How can a small helical binder cover exposed tryptophans and small nonpolar residues when they lie among charged side chains? That was the problem posed by this site on a tetratricopeptide repeat protein from Sphingomonas aerolata. All structures and outcomes here were computed, with no binding measurements behind them.

Target sequence, possibly a single domain: MARRASRDHPDRSARAALDGRRSGADRWRAGARPWLERALAQTPADSKARAEVLEKLGRRAEAVKLVETLRSETPHDRSLAALHARLLITQGQPGRARTVLAQ

Starting minibinder, 84 residues: MNKKILKNIKPEDFNDFIKEFEGAEKEMSPELLEELEKIVEEHPDNFQKVIEAKKKGVTSVEKLLEIADFLEEIEDRLEEKEKQ

Computed backbone of the complex, before any changes:
């Protein structure tokens, strides 16, 4: 059965693989996700912290979009640039990541 | 395993900690419980953070992320142990 934590975001099709089998049965399901969801709920909407939590949850497209918004507002923030580049690399876009870091 | 470490940890707290990794009605195998005890022995401060957060709640994003990182590492070790 899909985990309760996973029904919040139906675009998480990889969840079935990450959740493993319910029948791994005598195996406890990963416990980190509920804590990450709690962290997400406590992050300010316009924050780097929220983007970092989204990244950890595997919600990379959302994290990228948020980082792009944040960078438009604070273009001098090198830690946001580093996060943006890391997300782009994870998405298979290293050329874009190089452009971000060169700026 | 050093019994002193287990005596520094309330049995009820360790049982609550196990629930982070068990389904509602399932128990870990003895081999996985032993691995979990080793991990708690290696990281007593992180264990205590989880226990305090479960009892009292935590509002700090930083601490929630530290707990999640710790639990992810445990999940990885338990999964690897099962493959053996």
């Amino acid at each position: 059965m899909a985990r309760r934590a996973s029904r919040d975001h139906p675009d998480r099709s990889a969840r079935a693989a990450l959740d493993g089998r319910r029948s791994g049965a005598d195996r406890w399901r990963a416990g980190a996700r509920p804590w990450l969801e709690r962290a997400l709920a406590q992050t300010p909407a316009d924050s780097k912290a929220r983007a970092e939590v989204l990244e950890k949850l595997g919600r990379r497209a959302e994290a990228v979009k948020l980082v792009e918004t944040l960078r438009s507002e604070t273009p001098h923030d090198r830690s946001l640039a580093a996060l943006h580049a890391r997300l782009l690399i994870t998405q298979g876009q290293p050329g874009r990541a190089r452009t971000v870091l060169a700026q | 395993m050093n019994k002193k470490i287990l005596k520094n940890i309330k049995p009820e707290d360790f049982n609550d900690f196990i629930k982070e990794f068990e389904g509602a009605e399932k128990e870990m195998s003895p081999e996985l419980l032993e691995e979990l005890e080793k991990i708690v022995e290696e990281h007593p401060d992180n264990f205590q953070k989880v226990i305090e957060a479960k009892k009292k709640g935590v509002t700090s994003v930083e601490k929630l992320l530290e707990i999640a990182d710790f639990l992810e590492e445990i999940e990885d070790r338990l999964e690897e142990k099962e493959k053996q």

At the start, binder helix 4 lay across target A32, W35, L36 and A39, and also reached V53 and K56. Binder helices 1 and 3 approached target W35, while a binder loop met the target loop carrying D26 and W28. Each variant was built on and compared with the reference, meaning the best design so far.

## Variant 1: L71->I

With L71->I in helix 4, predicted binding was essentially unchanged. Leucine had touched target G31, A32 and W35, whereas isoleucine, which branches closer to the backbone, kept only G31 and A32. This particular tryptophan contact seemed dispensable. The starting design remained the reference.

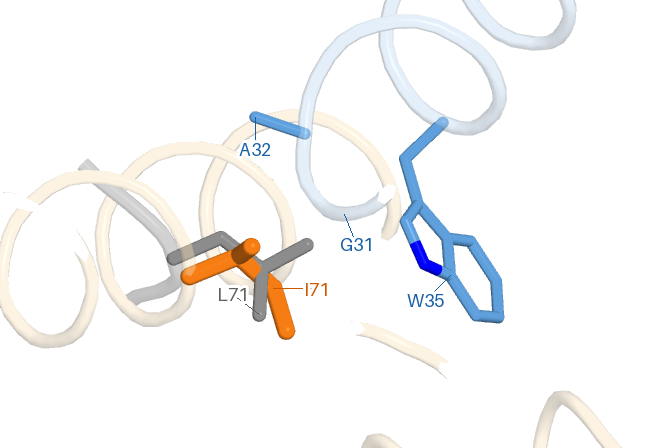
L71->I beside target G31, A32 and W35, with the old side chain gray, the new one orange and target residues blue. Here and below, any dashes link polar atoms that lie close in one sampled model; the text goes by what most predictions agree on, which may be fewer bonds.

## Variant 2: A68->G + E79->D

The modelled interface deteriorated sharply with A68->G + E79->D, both in helix 4. Glycine lacked the methyl group that had rested on target L36, and it generally destabilizes helices. E79 had grazed target R27, but in the shifted pose D79 lay near the like charge of target D26. Either change could have hurt.

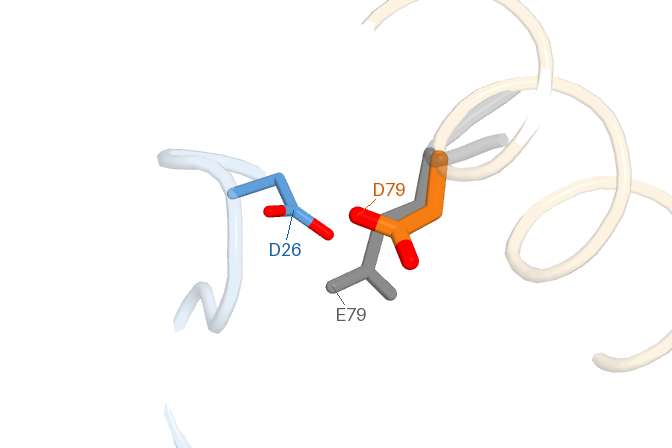
E79->D near target D26, with the old binder superimposed on the new pose.

## Variant 3: H43->K + L71->M

H43->K + L71->M left predicted binding about the same and was not kept. Binder loop position 43 had no stable target contact with either side chain. Methionine at 71 retained target G31 and A32 and gave up W35, again suggesting some tolerance there.

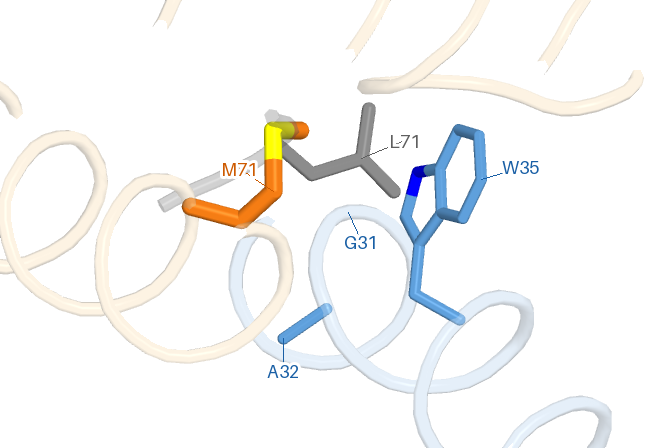
L71->M beside target G31, A32 and W35.

## Variant 4: E82->N

E82->N, near the end of helix 4, came out level in the prediction and was not adopted. Neither residue engaged the target consistently. Elsewhere, binder F21, E22 and E27 gained contacts with the target loop while L71 lost target A32 and W35, possibly an even trade.

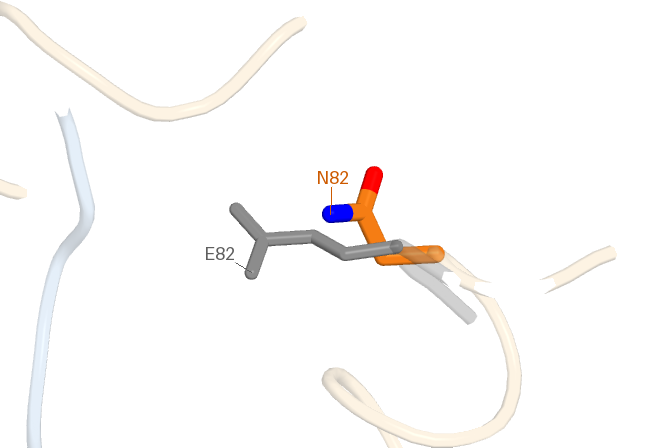
E82->N, with the old binder superimposed on the new pose and no target residue near enough to draw.

## Variant 5: L65->Y + E79->W

L65->Y + E79->W was predicted to diminish binding greatly. In helix 4, L65 had nestled against target V53 and K56, and E79 had only brushed target R27. The variant could not be placed reliably, so its contacts were unknown. Crowding by either large ring was one possible cause.

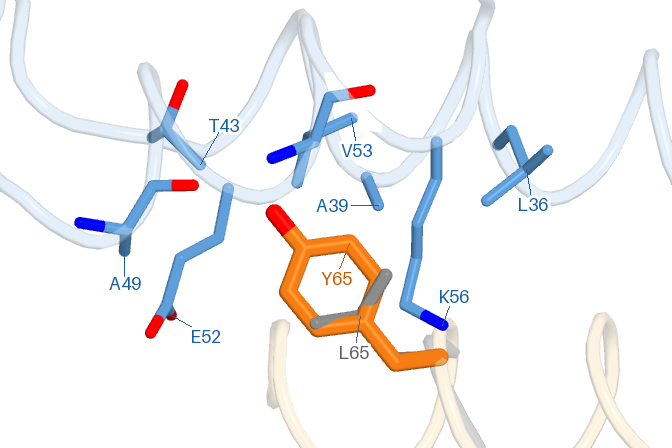
L65->Y overlaid on the earlier pose, among target residues including L36, E52, V53 and K56.

## Variant 6: E72->Y

The modelled interface improved with E72->Y in helix 4, and this variant became the reference. Both side chains lay against target A32, so no new partner explained the gain. An aromatic ring plausibly covered that small nonpolar residue better than a carboxylate, which is costly to withdraw from water.

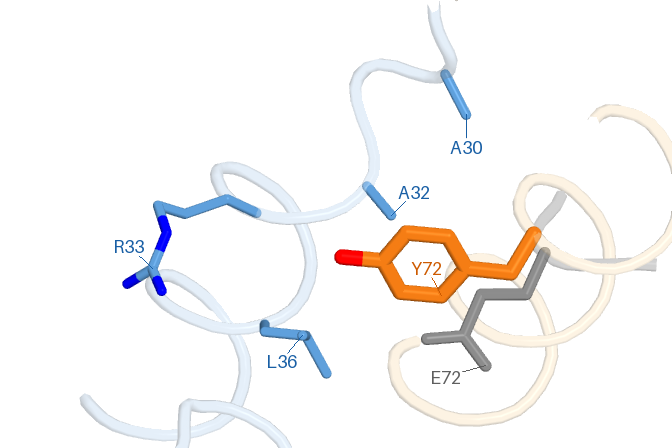
E72->Y near target A30, A32, R33 and L36, with the old binder superimposed on the new pose.

## Variant 7: F21->Q + K54->G

F21->Q + K54->G came out far behind the new reference in the prediction. Binder loop residue F21 had covered target W28 and A30, and K54 in helix 3 had leaned on target W35. No dependable binding arrangement emerged. Both substitutions removed nonpolar surface beside a tryptophan, a likely cost that could not be assigned to either alone.

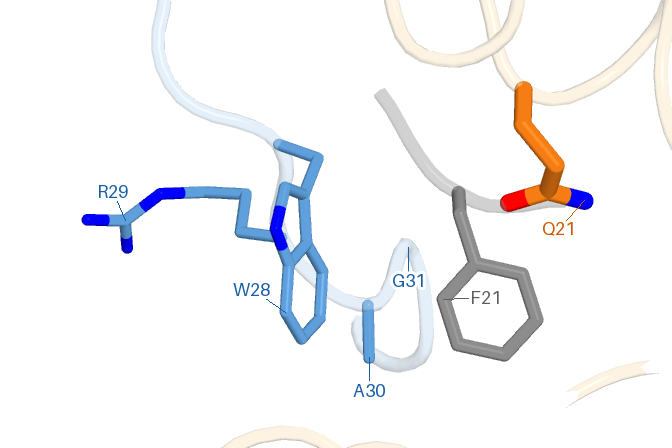
F21->Q overlaid on the earlier pose, beside target W28, R29, A30 and G31.

## Variant 8: M28->I + L65->R

Predicted binding was reduced by M28->I + L65->R. Binder loop position 28 still touched target W28, but binder L32 and E82 lost their contacts with it. R65 kept target V53 and traded K56 for a salt bridge to E52, while binder E75 paired with target R29. The new charge pairs apparently did not repay the losses.

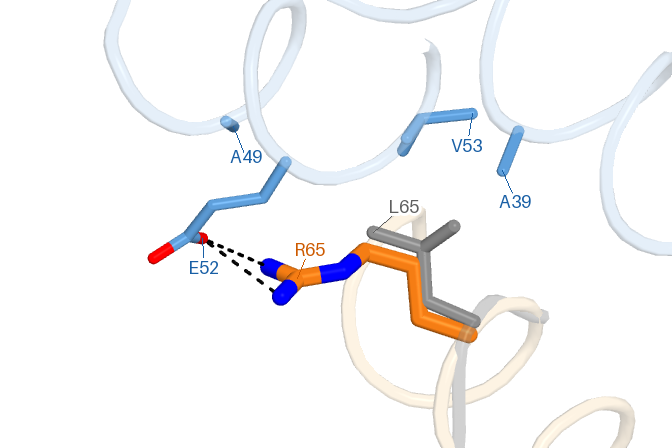
L65->R near target A39, A49, E52 and V53, with the old binder superimposed on the new pose.

## Variant 9: V50->I + Y72->E

With V50->I + Y72->E, the modelled interface deteriorated severely. Position 50 in helix 3 only skimmed target W35 either way. Restoring glutamate at 72 left faint contacts with target A32 and K56, and binder E20 lost its backbone bond to target G31 and its packing against W35. Given variant 6, removing tyrosine probably contributed, though I50 may have added to the damage.

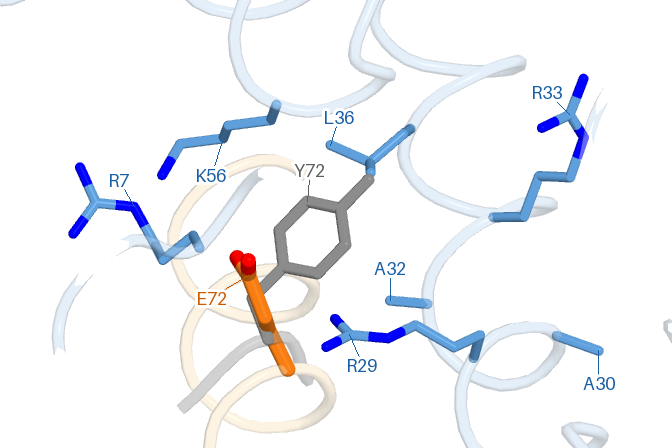
Y72->E among target residues including A32, R33, L36 and K56.

## Variant 10: E20->R + E75->D

E20->R + E75->D was predicted to diminish binding substantially. E20 in helix 1 had hydrogen-bonded to target G31 and W35, whereas arginine found no lasting partner. In helix 4, the shorter D75 still touched target W28 but no longer bonded to the backbone of A30. Lost reach, or added positive charge near an arginine-rich loop, could have been responsible.

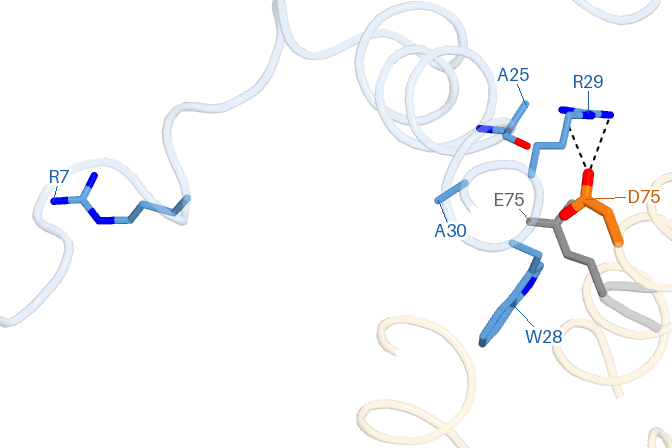
E75->D near target residues including W28, R29 and A30.

## Variant 11: I67->V + E80->W

The helix 4 pair I67->V + E80->W came out behind in the prediction. Valine still met target W35, and position 80 stayed out of steady contact. The binder shifted, however, and its E20 stopped lying against W35. A smaller residue at 67 may have supported that ring less well, although an indirect effect of binder W80 remained possible.

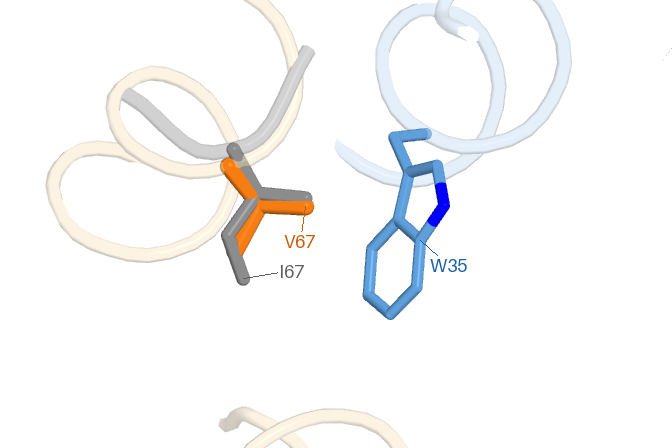
I67->V beside target W35, with the old binder superimposed on the new pose.

## Variant 12: K54->E + D69->S

Predicted binding was greatly reduced with K54->E + D69->S. Position 54 retained contact with target W35, but serine in helix 4 could not replace the salt bridge from D69 to target K56. The binder moved, and its E20 lost contacts with target G31 and W35. The missing charge pair was a reasonable suspect, though never tested alone.

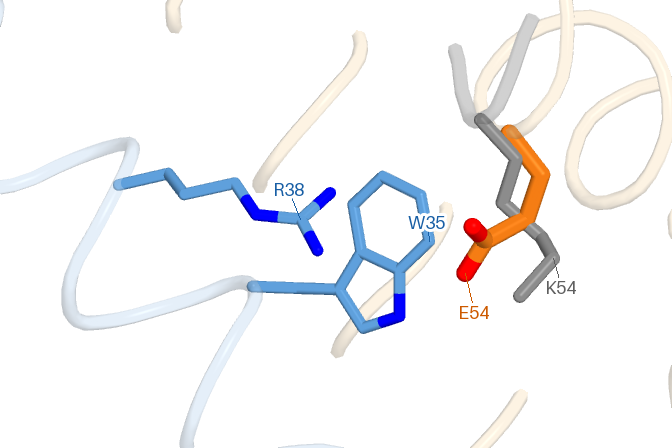
K54->E beside target W35 and R38.

## Variant 13: E27->D + L71->W

The modelled interface deteriorated with E27->D + L71->W. Binder loop residue E27 had rested on target D26 and W28, while aspartate only grazed R27. W71 added target G31 and W35 to the A32 contact, but binder E20 lost its hold on W35. The bulky ring may have displaced an existing interaction to make its own.

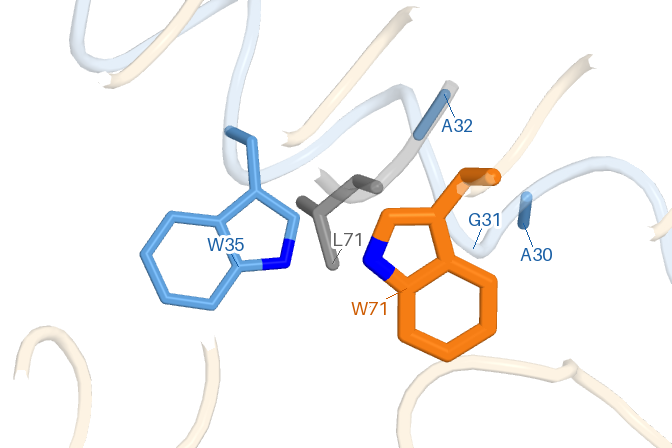
L71->W beside target A30, G31, A32 and W35.

## Variant 14: L65->F + E79->K

L65->F + E79->K fell behind in the prediction. Phenylalanine added target L36 and E52 to leucine's partners. K79 stayed against target W28 and bonded to its backbone, but forfeited the salt bridge that E79 made with target R12 in the reference. The charge reversal may have outweighed the extra packing, or the rigid ring may have fitted poorly.

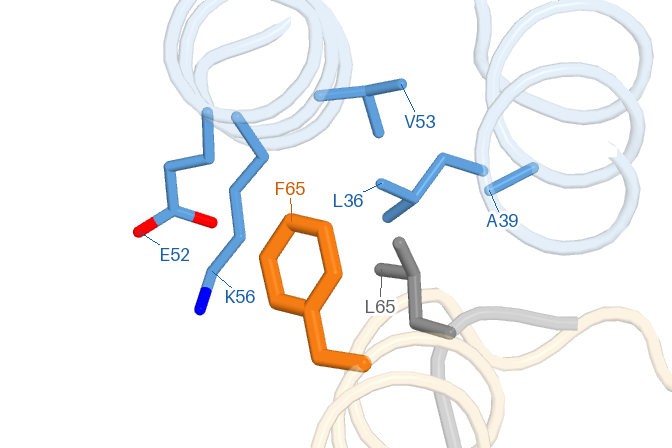
L65->F among target L36, A39, E52, V53 and K56.

## Variant 15: E20->D

E20->D made no appreciable difference to predicted binding, so the reference stood. The shorter residue lost the hydrogen bonds to target G31 and W35, while binder E75 and D76 gained salt bridges to target R27. The bonds made by E20 thus appeared replaceable, at least with the negative charge preserved.

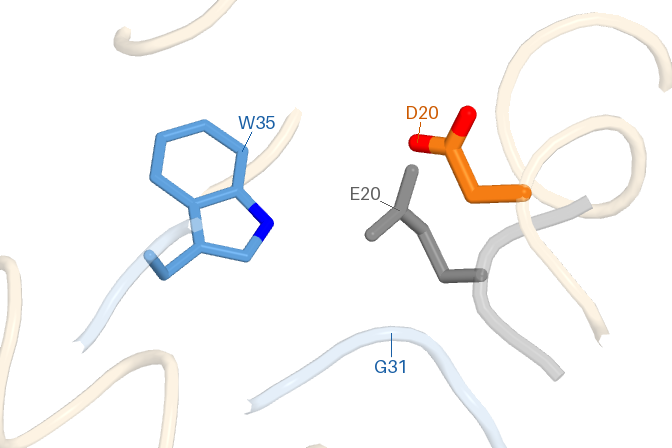
E20->D beside target G31 and W35.

## Variant 16: E27->D + L65->M

E27->D + L65->M was predicted to boost binding, and both substitutions were carried forward. D27 kept target D26 and W28 and added R27, including a hydrogen bond to its backbone. M65 kept target V53 and K56 and also reached E52, perhaps because a flexible, unbranched chain could follow that surface. Neither substitution was isolated, and the weaker contacts of D27 in variant 13 suggested that its role depended on context.

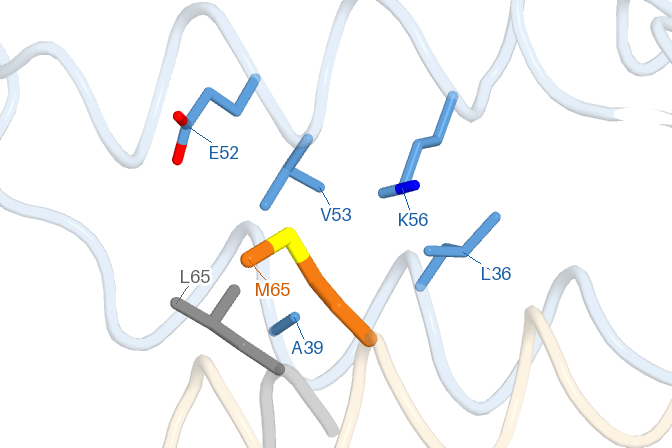
L65->M among target L36, A39, E52, V53 and K56.

## Variant 17: L71->I + E79->Q

Against the updated reference, L71->I + E79->Q reduced predicted binding. I71 touched target G31 and W35 as well as A32, but neutral Q79 lost a salt bridge to target R27 and most of its contact with W28. The pose shifted, and binder E20 and E22 lost backbone bonds to the target loop. Since L71->I had been harmless in the starting design, Q79 seemed the likelier cause.

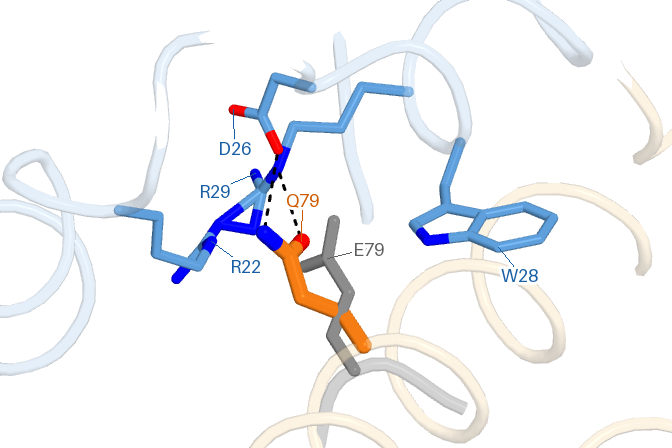
E79->Q near target R22, D26, W28 and R29, with the old binder superimposed on the new pose.

## The resulting design and its lessons

The overall best was variant 16, carrying E27->D + L65->M + E72->Y. It came out far ahead of the start in the prediction, with a confidently modelled interface.

Final sequence: MNKKILKNIKPEDFNDFIKEFEGAEKDMSPELLEELEKIVEEHPDNFQKVIEAKKKGVTSVEKLMEIADFLYEIEDRLEEKEKQ

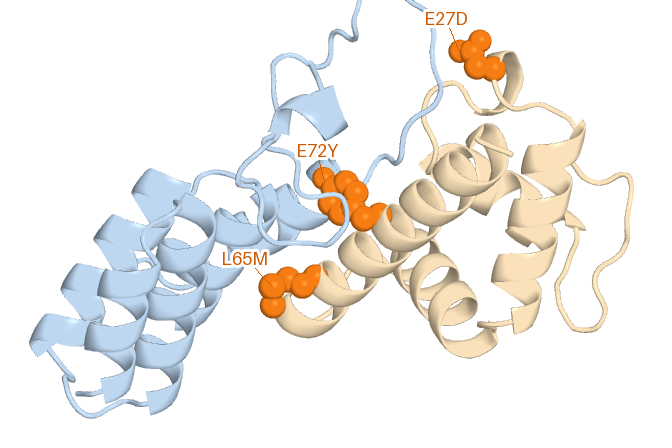
The final complex, with the target pale blue, the binder pale orange and side chains that differ from the start as orange spheres.

The predictions favored nonpolar cover for the target's helical face: binder A53, L64, I67 and the carbon chain of K54 around target W35, binder A68 on target L36, and binder L71 and Y72 on target A32. Tyrosine at 72 was the only gain traced to a single substitution. Position 71 tolerated medium-sized nonpolar residues in the starting design. At 65, the preferred designs had leucine or methionine against target V53 and K56.

Around this core, the predictions favored acidic binder residues, with D69 facing target K56 and D27, E75 and E79 along the target loop bearing R27 and W28. Binder M28, L32 and L78 supplied nonpolar cover for that tryptophan, F21 covered target A30, and binder position 20 accepted either acid.

The changes to avoid were less certain, because they came in pairs. Predicted binding fell in variants with aromatics or arginine at binder position 65, tryptophan at 71, less nonpolar surface at 21, 54, 67 or 68, shorter acids at 75 or 79, or no negative charge at 20, 69 or 79.